The binder covered a helical patch on an acetyltransferase, a ribosomal protein N-acetylase from Pseudomonadota, where hydrophobic side chains lay among charged and polar ones. The binder was a nanobody of 113 residues, numbered here sequentially rather than by an antibody scheme.

Target sequence: MPSSVNLFPEPIHTQSFSLEGVAESDFESLYAVASDPLIWEQHPESNRWQRDVFSVFFANGLANDLGCFVIRERLTQEVVGSTRYYGYDETDRCVRIGFTFLARKHWGTSANREIKDGMLERAFKLCESVLFDIGPENRRSITAVEKLGGVYSHTESPTKAVYVLKSSQWAPVG

Starting nanobody: QVQLQESGGGLVQPGGSLRLSCAASGTLFSKNLLGWYRQAPGKERELVASIFASGYGVYAESVEGRFTISRDNVKNTLYLQMNSLKPEDTAMYYCRDLIEDSWGQGTQVTVSS

The predicted pose of the binder on its target:
């Protein structure tokens, strides 16, 4: 299997959302969402709402060679967040999903599950497992991954716990 | 290690123009997110404009339409073209490599009649 740029480049469409590759022109619409400090309060890097911090976050997304997406509501075309694949390992047949944020109106709804199911469907065509790097104090994200069937694997640092979801353990919802 | 040096500051009348330069040493300059910040007396340092590796620039609302950020990857130089200057643009201007978190020493811009 060749190591390729843009391994997951195609748009992902779910029932309610579209995930399209991020472009430089998406900066202001994504920042309009990301500038909400409450989105980041449980995150180890809780200052991502600051414009210069978000600029670095966004630049790293543009440079991402696996897939970095703008998330839009299909009905309104409103930009509501972003998500990425990263850390592809051909030998272990795994990839990471993360750097996900969503507008707070979608918290406590099926939005995150729907988006992650779309990404997992594509990832599991090439990989046996998907990893999630989650801050140990980010209980919202931990709960979300556990509902997908993800299981704690190990703690890589004081700010990074790793959860693993194997394709055999994944039960997509609709 | 990136080293940054600003130049081109000075005294200018309202409505005037000025071009700041930031000379950089380092091969990663051409790939990194770069920016111009400013700090007015008694205020915190603020991001004025930033530029991605491609040359795509983004701007603070207060300067959009008046300032243009650009880069010359052959000369390893970052620029800020400042037009229609106002007294509130008076500040020390700094260039920064946001990826390496490296700062220049600053160059003073003073807009007064």
């Amino acid at each position: 299997m060749p190591s390729s740029v843009n391994l997951f480049p195609e748009p992902i469409h779910t029932q309610s959302f579209s995930l399209e590759g991020v472009a430089e022109s998406d900066f202001e619409s994504l920042y309009a969402v990301a500038s909400d400090p409450l989105i980041w309060e449980q995150h180890p890097e809780s200052n991502r709402w600051q414009r210069d911090v978000f600029s670095v976050f966004f630049a790293n997304g543009l440079a991402n060679d696996l897939g970095c997406f703008v998330i839009r509501e299909r009905l309104t075309q409103e930009v509501v967040g972003s998500t990425r694949y990263y850390g592809y390992d051909e030998t272990d047949r795994c990839v990471r999903i993360g750097f996900t944020f969503l507008a707070r109106k979608h918290w406590g709804t099926s939005a995150n599950r729907e988006i992650k199911d779309g990404m997992l469907e594509r990832a599991f065509k090439l990989c046996e497992s998907v990893l999630f790097d989650i801050g140990p104090e980010n209980r919202r994200s931990i709960t979300a991954v556990e509902k997908l069937g993800g299981v704690y694997s190990h703690t890589e640092s004081p700010t990074k716990a790793v959860y693993v979801l194997k394709s055999s353990q994944w039960a997509p919802v609709g | 290690q990136v080293q940054l040096q600003e130049s081109g500051g000075g005294l200018v009348q309202p409505g005037g123009s000025l071009r700041l330069s930031c000379a950089a040493s380092g091969t990663l300059f051409s790939k990194n997110l770069l920016g111009w910040y400013r700090q007015a007396p008694g205020k915190e340092r603020e991001l004025v404009a930033s530029i991605f590796a491609s040359g795509y620039g983004v701007y603070a609302e207060s300067v959009e339409g008046r300032f243009t950020i650009s880069r010359d990857n052959v000369k390893n130089t970052l620029y800020l073209q400042m037009n229609s200057l106002k007294p509130e643009d008076t500040a020390m201007y700094y260039c920064r490599d946001l990826i390496e978190d490296s700062w220049g020493q600053g160059t003073q811009v003073t807009v007064s009649s």

At the start, the nanobody's CDR2 loop laid Phe52 against the target's Phe27, Phe58, Ala59 and Leu62, and also reached the target's Glu24. Leu33 in CDR1 rested on the target's Ser55, Val56 and Ala59, while Arg96 in CDR3 and the framework residues Tyr37 and Leu47 met the target's Asp52. Each step mutated the best design so far. All structures and outcomes came from comparing computed models, and none was measured.

In the first step, the variant with serine 54 to proline and tyrosine 59 to serine looked like a far worse binder than the start in the prediction. In CDR2, Ser54 had hydrogen-bonded to the target's Glu24, and Tyr59 had made a backbone hydrogen bond with the target's Arg51. The variant could not be placed reliably on the target. Proline may have strained the loop, though either mutation could have been responsible. Neither was kept.

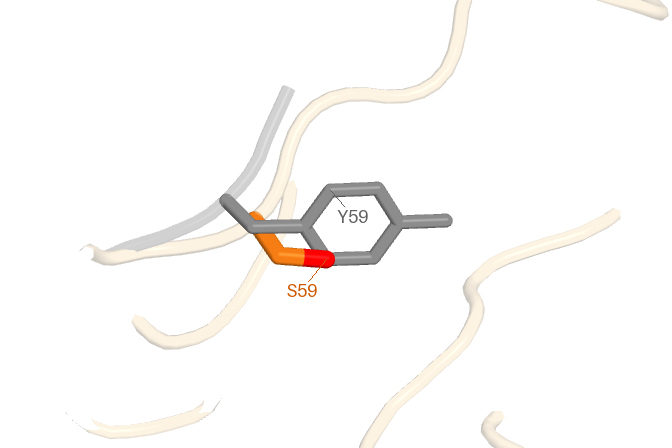
Tyrosine 59 to serine is overlaid on the earlier pose, with the old side chain gray, the new one orange, and no target residue (otherwise blue) near enough to draw. These views use one predicted model apiece and draw its polar contacts as dashes; the text counts only contacts that most of the models share.

The next change was phenylalanine 52 to tryptophan with arginine 96 to lysine, and the predicted hold on the target was far looser. The binder's Phe52 had occupied the hydrophobic patch, and its Arg96 had formed a salt bridge with the target's Asp52. Both mutations preserved chemical class, yet no dependable pose emerged. The larger ring or the shorter cation may have fitted poorly, and the starting design stayed.

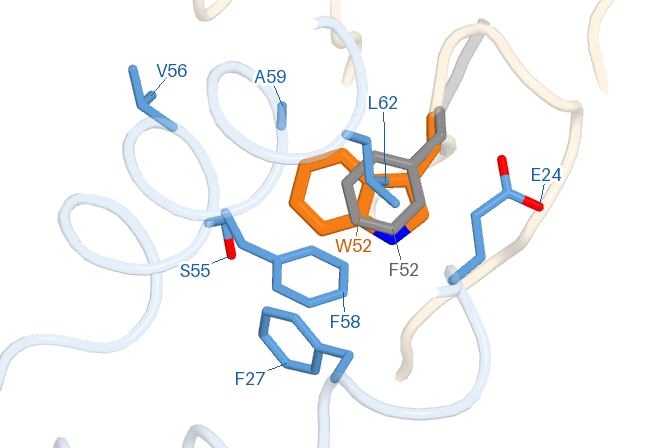
Phenylalanine 52 to tryptophan is overlaid on the earlier pose, near the target's Phe27, Phe58, Ala59 and Leu62.

Put simply, asparagine 32 to aspartate with tyrosine 56 to phenylalanine was predicted to make the binder stick less tightly. Position 32 in CDR1 had no lasting contact in either form. In CDR2, Phe56 lay against the target's Glu24, as the tyrosine had, and also reached Ser25, but the binder's Leu98 lost touch with the target's Val56. These shifts did not clearly explain the decline, and the pair was dropped.

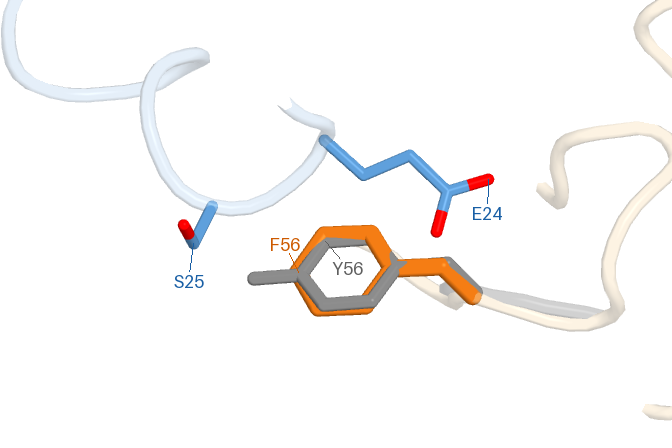
Tyrosine 56 to phenylalanine is shown beside the target's Glu24 and Ser25.

Once phenylalanine 52 to tryptophan and tyrosine 59 to leucine were made, the binder was expected to grip far more loosely than the start. These CDR2 residues had contacted the target's hydrophobic patch and Arg51, respectively, and the variant's placement was too uncertain to read new contacts. A second setback with tryptophan suggested crowding, although it again had a companion mutation. Both were discarded.

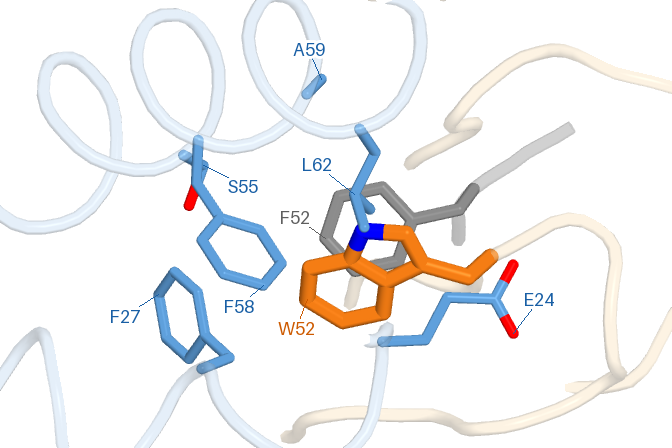
Phenylalanine 52 to tryptophan is shown among the target's Phe27, Phe58, Ala59 and Leu62.

The variant with serine 50 to glycine and phenylalanine 52 to leucine was modelled as a far worse binder. Ser50 in CDR2 had only grazed the target's Ser55, whereas the binder's Phe52 had packed broadly. No convincing complex formed, and the start was retained. With both larger and smaller replacements faring badly, phenylalanine seemed well matched to the patch, though glycine might also have loosened the strand beneath it.

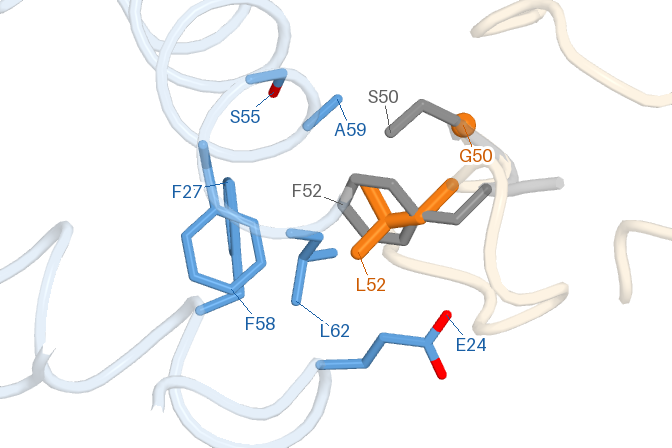
Phenylalanine 52 to leucine and serine 50 to glycine are overlaid on the earlier pose, near the target's Phe27, Ser55, Phe58 and Leu62.

The following step brought leucine 33 to serine and valine 58 to tryptophan, and the computed hold was much looser. The binder's Leu33 had covered the target's Ser55, Val56 and Ala59, and Val58 in CDR2 had leaned on the target's Phe27. The variant found no clear position and was set aside. Serine may have removed useful nonpolar surface, or tryptophan may have been too bulky.

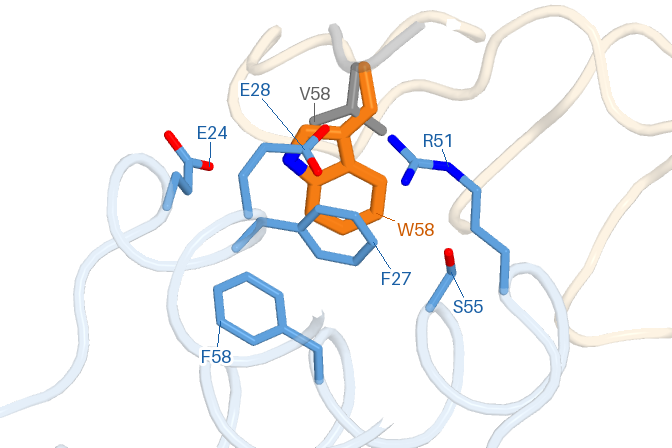
Valine 58 to tryptophan is overlaid on the earlier pose, near the target's Phe27, Glu28, Arg51 and Ser55.

Leucine 98 to tyrosine made the binder stick far less tightly, according to the prediction. Leu98 in CDR3 had packed against the target's Val56, a natural pairing of aliphatic side chains. With tyrosine there was no trustworthy pose, and this time a single mutation was responsible. The long, rigid ring with its polar tip probably suited the space poorly, and leucine stayed.

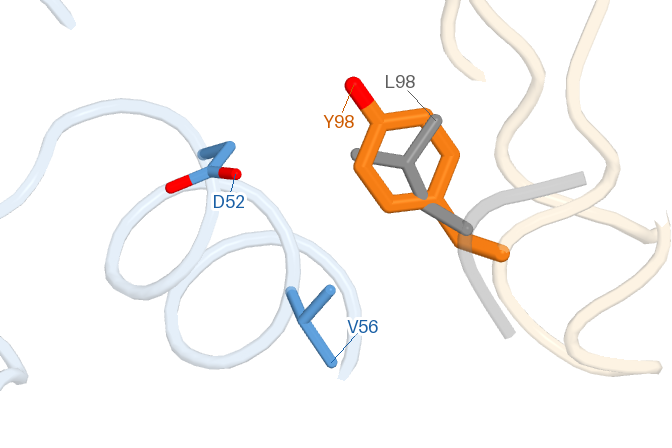
Leucine 98 to tyrosine is shown with the target's Asp52 and Val56.

Once serine 54 to glycine was made, the binder was predicted to grip more tightly than the start. Serine's hydrogen bond to the target's Glu24 gave way to one from the glycine backbone. The binder's Tyr56 gained its own backbone bond to Glu24 and packed against the target's Ser25, although Leu98 slipped off the target's Val56. Glycine allows backbone angles that other residues resist, and it plausibly let CDR2 curl its amide groups around the carboxylate. This became the best design so far.

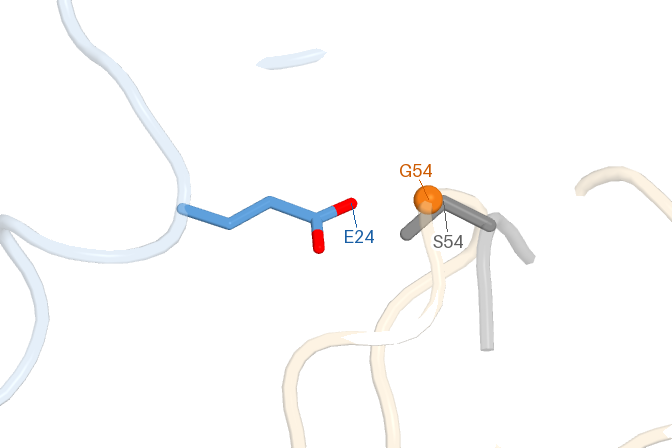
Serine 54 to glycine is shown next to the target's Glu24.

The variant with leucine 33 to tyrosine and alanine 53 to glycine looked, as modelled, like a worse binder than the best design so far. The binder's Tyr33 kept leucine's contacts and added a hydrogen bond to the target's Ser55, while Gly53 kept alanine's backbone bond to the target's Glu24. Leu98 regained the target's Val56, but Arg96 lost its salt bridge to the target's Asp52. That loss, or excess flexibility from another glycine in CDR2, may have outweighed the gains. The pair was not carried forward.

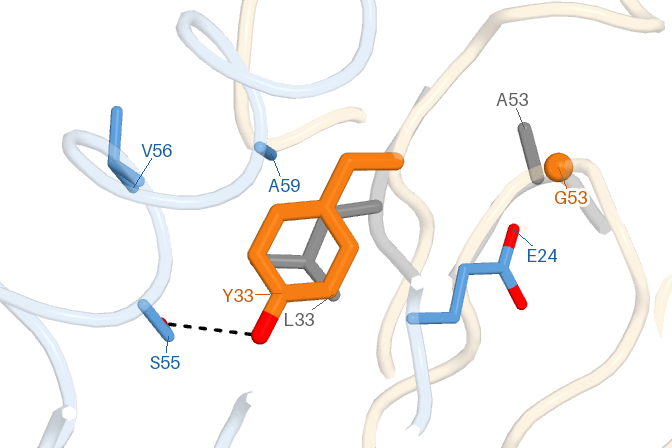
Leucine 33 to tyrosine and alanine 53 to glycine are shown with the target's Glu24, Ser55, Val56 and Ala59.

Next came glycine 54 to serine with tyrosine 56 to phenylalanine, and the predicted hold was far looser. The binder's Ser54 still bonded to the target's Glu24, but position 56 lost its backbone bond to that residue and its contact with the target's Ser25. Phe52 also parted from Glu24. New contacts from the binder's Leu47 and Tyr59 around the target's Arg51 and Asp52 did not compensate. Restoring serine had probably undone the loop's improved fit, and the Gly54 design stood.

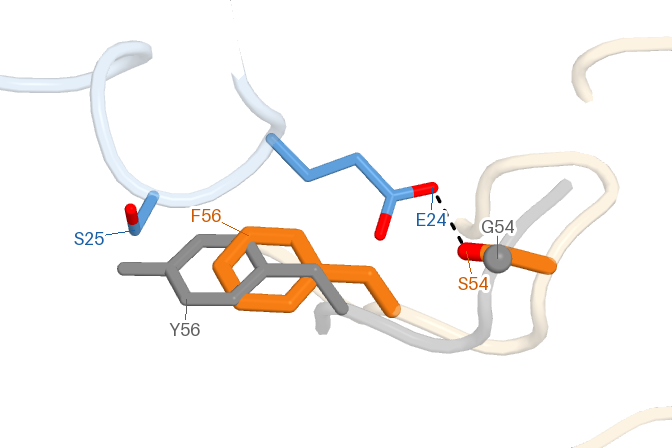
Tyrosine 56 to phenylalanine and glycine 54 to serine are shown beside the target's Glu24 and Ser25.

In short, leucine 33 to methionine with arginine 96 to threonine was computed to make the binder stick much less tightly. One mutation put a more flexible chain where leucine had packed on the target's helix, and the other removed the charge that had paired with the target's Asp52. With no credible pose, their effects could not be told apart, and neither was kept.

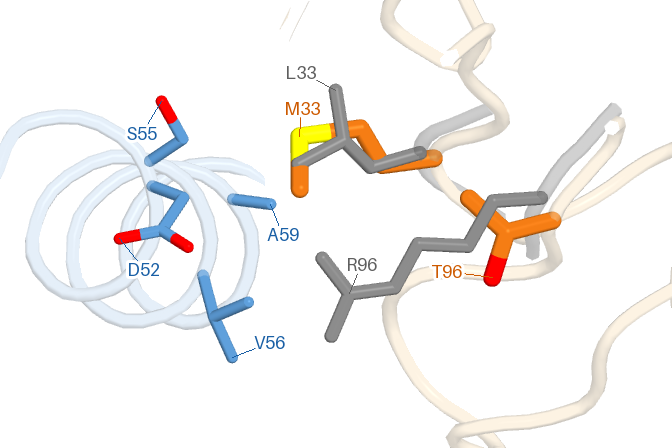
Leucine 33 to methionine and arginine 96 to threonine are shown with the target's Asp52, Ser55, Val56 and Ala59.

With phenylalanine 29 to threonine and tyrosine 56 to phenylalanine in place, the binder was expected to grip more tightly than the best design so far. Position 29 in CDR1 made no consistent contact before or after. The binder's Phe56 kept tyrosine's backbone bond to the target's Glu24 and its packing on Glu24 and Ser25, so the hydroxyl seemed dispensable when Gly54 was present. The contacts did not explain the gain. Both mutations were carried forward.

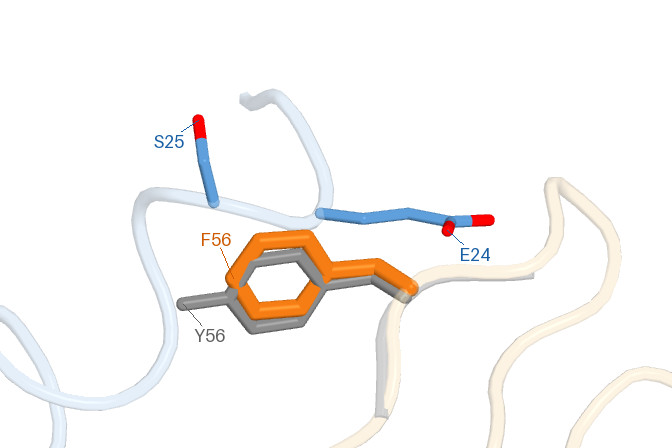
Tyrosine 56 to phenylalanine is shown against the target's Glu24 and Ser25.

The variant with phenylalanine 56 to arginine and valine 58 to leucine looked like a worse binder in the prediction. Arg56 kept phenylalanine's contacts but formed no salt bridge with the target's Glu24, despite the opposite charges. Leu58 rested on the target's Phe27, as valine had. Elsewhere, the binder's Ala53 lost its backbone bond to Glu24, and Arg96 lost its bridge to the target's Asp52. A disturbed CDR2 loop may have contributed, and the pair was dropped.

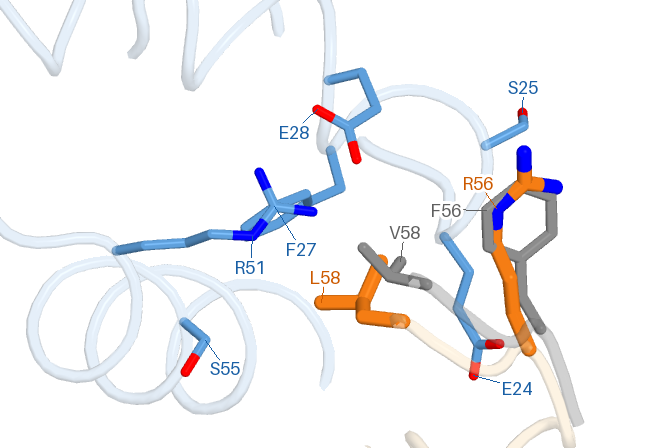
Phenylalanine 56 to arginine and valine 58 to leucine are shown near the target's Glu24, Ser25, Phe27 and Glu28.

Another step combined leucine 33 to tyrosine with valine 58 to leucine, and the modelled hold was tighter. The binder's Tyr33 added a hydrogen bond to the target's Ser55 while preserving leucine's packing, and Leu58 stayed on the target's Phe27. The binder's Lys31 now bonded to the backbone of the target's Ala63, and Ile99 moved from the target's Val56 to Ala59 and Asn60. Arg96 again lost its salt bridge, so that loss alone could not decide an outcome. Each mutation had appeared in a losing pair, suggesting that context mattered, and neither could take sole credit. Both joined the best design so far.

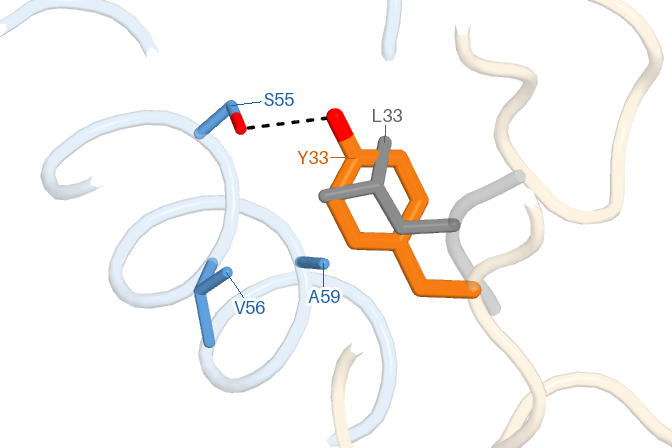
Leucine 33 to tyrosine is shown with the target's Ser55, Val56 and Ala59.

Put plainly, leucine 58 to isoleucine with leucine 98 to glutamine was predicted to make the binder stick less tightly. Ile58 still met the target's Phe27. The binder's Leu98 had been packed against the target's Val56 in the best design so far, but Gln98 hardly reached it. Trading a hydrophobic contact for a polar amide seemed the likelier cause, though isoleucine's different branching could have mattered. Both leucines stayed.

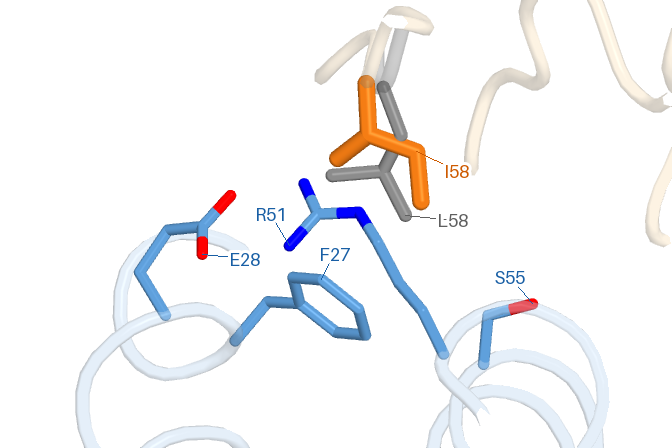
Leucine 58 to isoleucine is shown near the target's Phe27, Glu28, Arg51 and Ser55.

Once glycine 55 to proline and isoleucine 99 to tryptophan were made, the binder was expected to grip far more loosely. Gly55 in CDR2 had made a backbone bond to the target's Glu24, and Ile99 in CDR3 had lain against the target's Ala59 and Asn60. The variant had no well-defined placement and was discarded. Proline lacks the amide hydrogen needed to bond to a carboxylate, and tryptophan may have crowded the helix, so either could have done the damage.

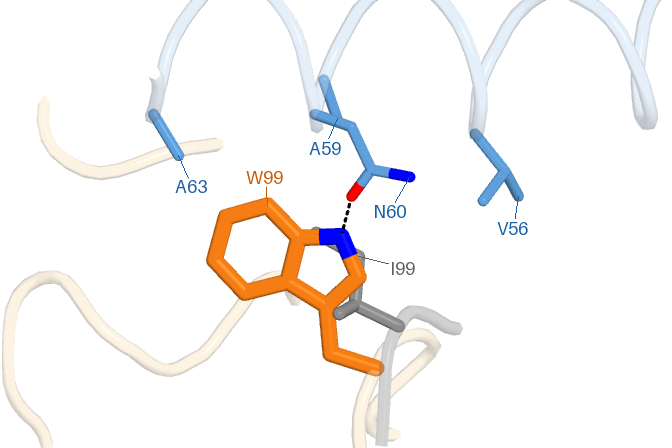
Isoleucine 99 to tryptophan is shown with the target's Val56, Ala59, Asn60 and Ala63.

The best design overall carried phenylalanine 29 to threonine, leucine 33 to tyrosine, serine 54 to glycine, tyrosine 56 to phenylalanine and valine 58 to leucine. It was predicted to bind far better than the start, with a confidently modelled interface.

Final nanobody: QVQLQESGGGLVQPGGSLRLSCAASGTLTSKNYLGWYRQAPGKERELVASIFAGGFGLYAESVEGRFTISRDNVKNTLYLQMNSLKPEDTAMYYCRDLIEDSWGQGTQVTVSS

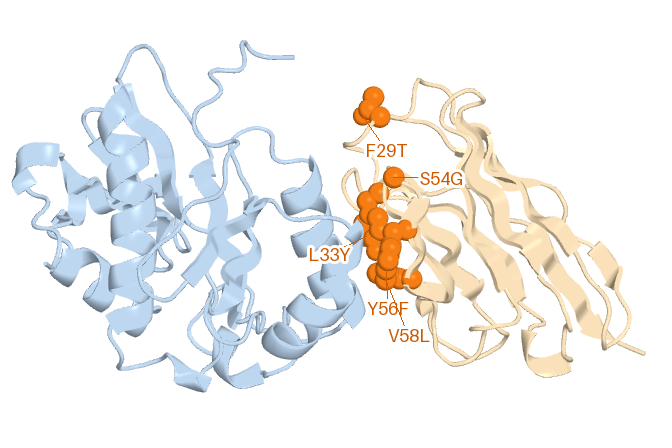
The whole final complex is shown with the target pale blue, the binder pale orange, and side chains that differ from the start as orange spheres.

The predictions favored a binder that held the target's Glu24 with the backbone of CDR2 residues 53 to 56. Glycine at 54 gave the only gain traced to a single mutation, and it was accompanied by alanine at 53, glycine at 55 and an aromatic ring at 56. On the hydrophobic patch, the favored design had phenylalanine at 52 and leucine at 58, both against the target's Phe27. Along the neighboring helix, it used Tyr33 to pack and to bond with the target's Ser55, Lys31 to reach the target's Ala63, and the aliphatic Leu98 and Ile99 to cover the target's Val56, Ala59 and Asn60. The salt bridge to the target's Asp52 was not required.

The clearest thing to avoid was tyrosine at binder position 98. On the weaker evidence of paired mutations, the predictions also disfavored replacing Phe52, putting proline at 54 or 55, placing tryptophan at 58 or 99, and introducing serine at 33, arginine at 56 or glutamine at 98. Overall, they favored snug hydrophobic side chains on the target's helices, beside a loop free to turn its backbone toward the target's Glu24.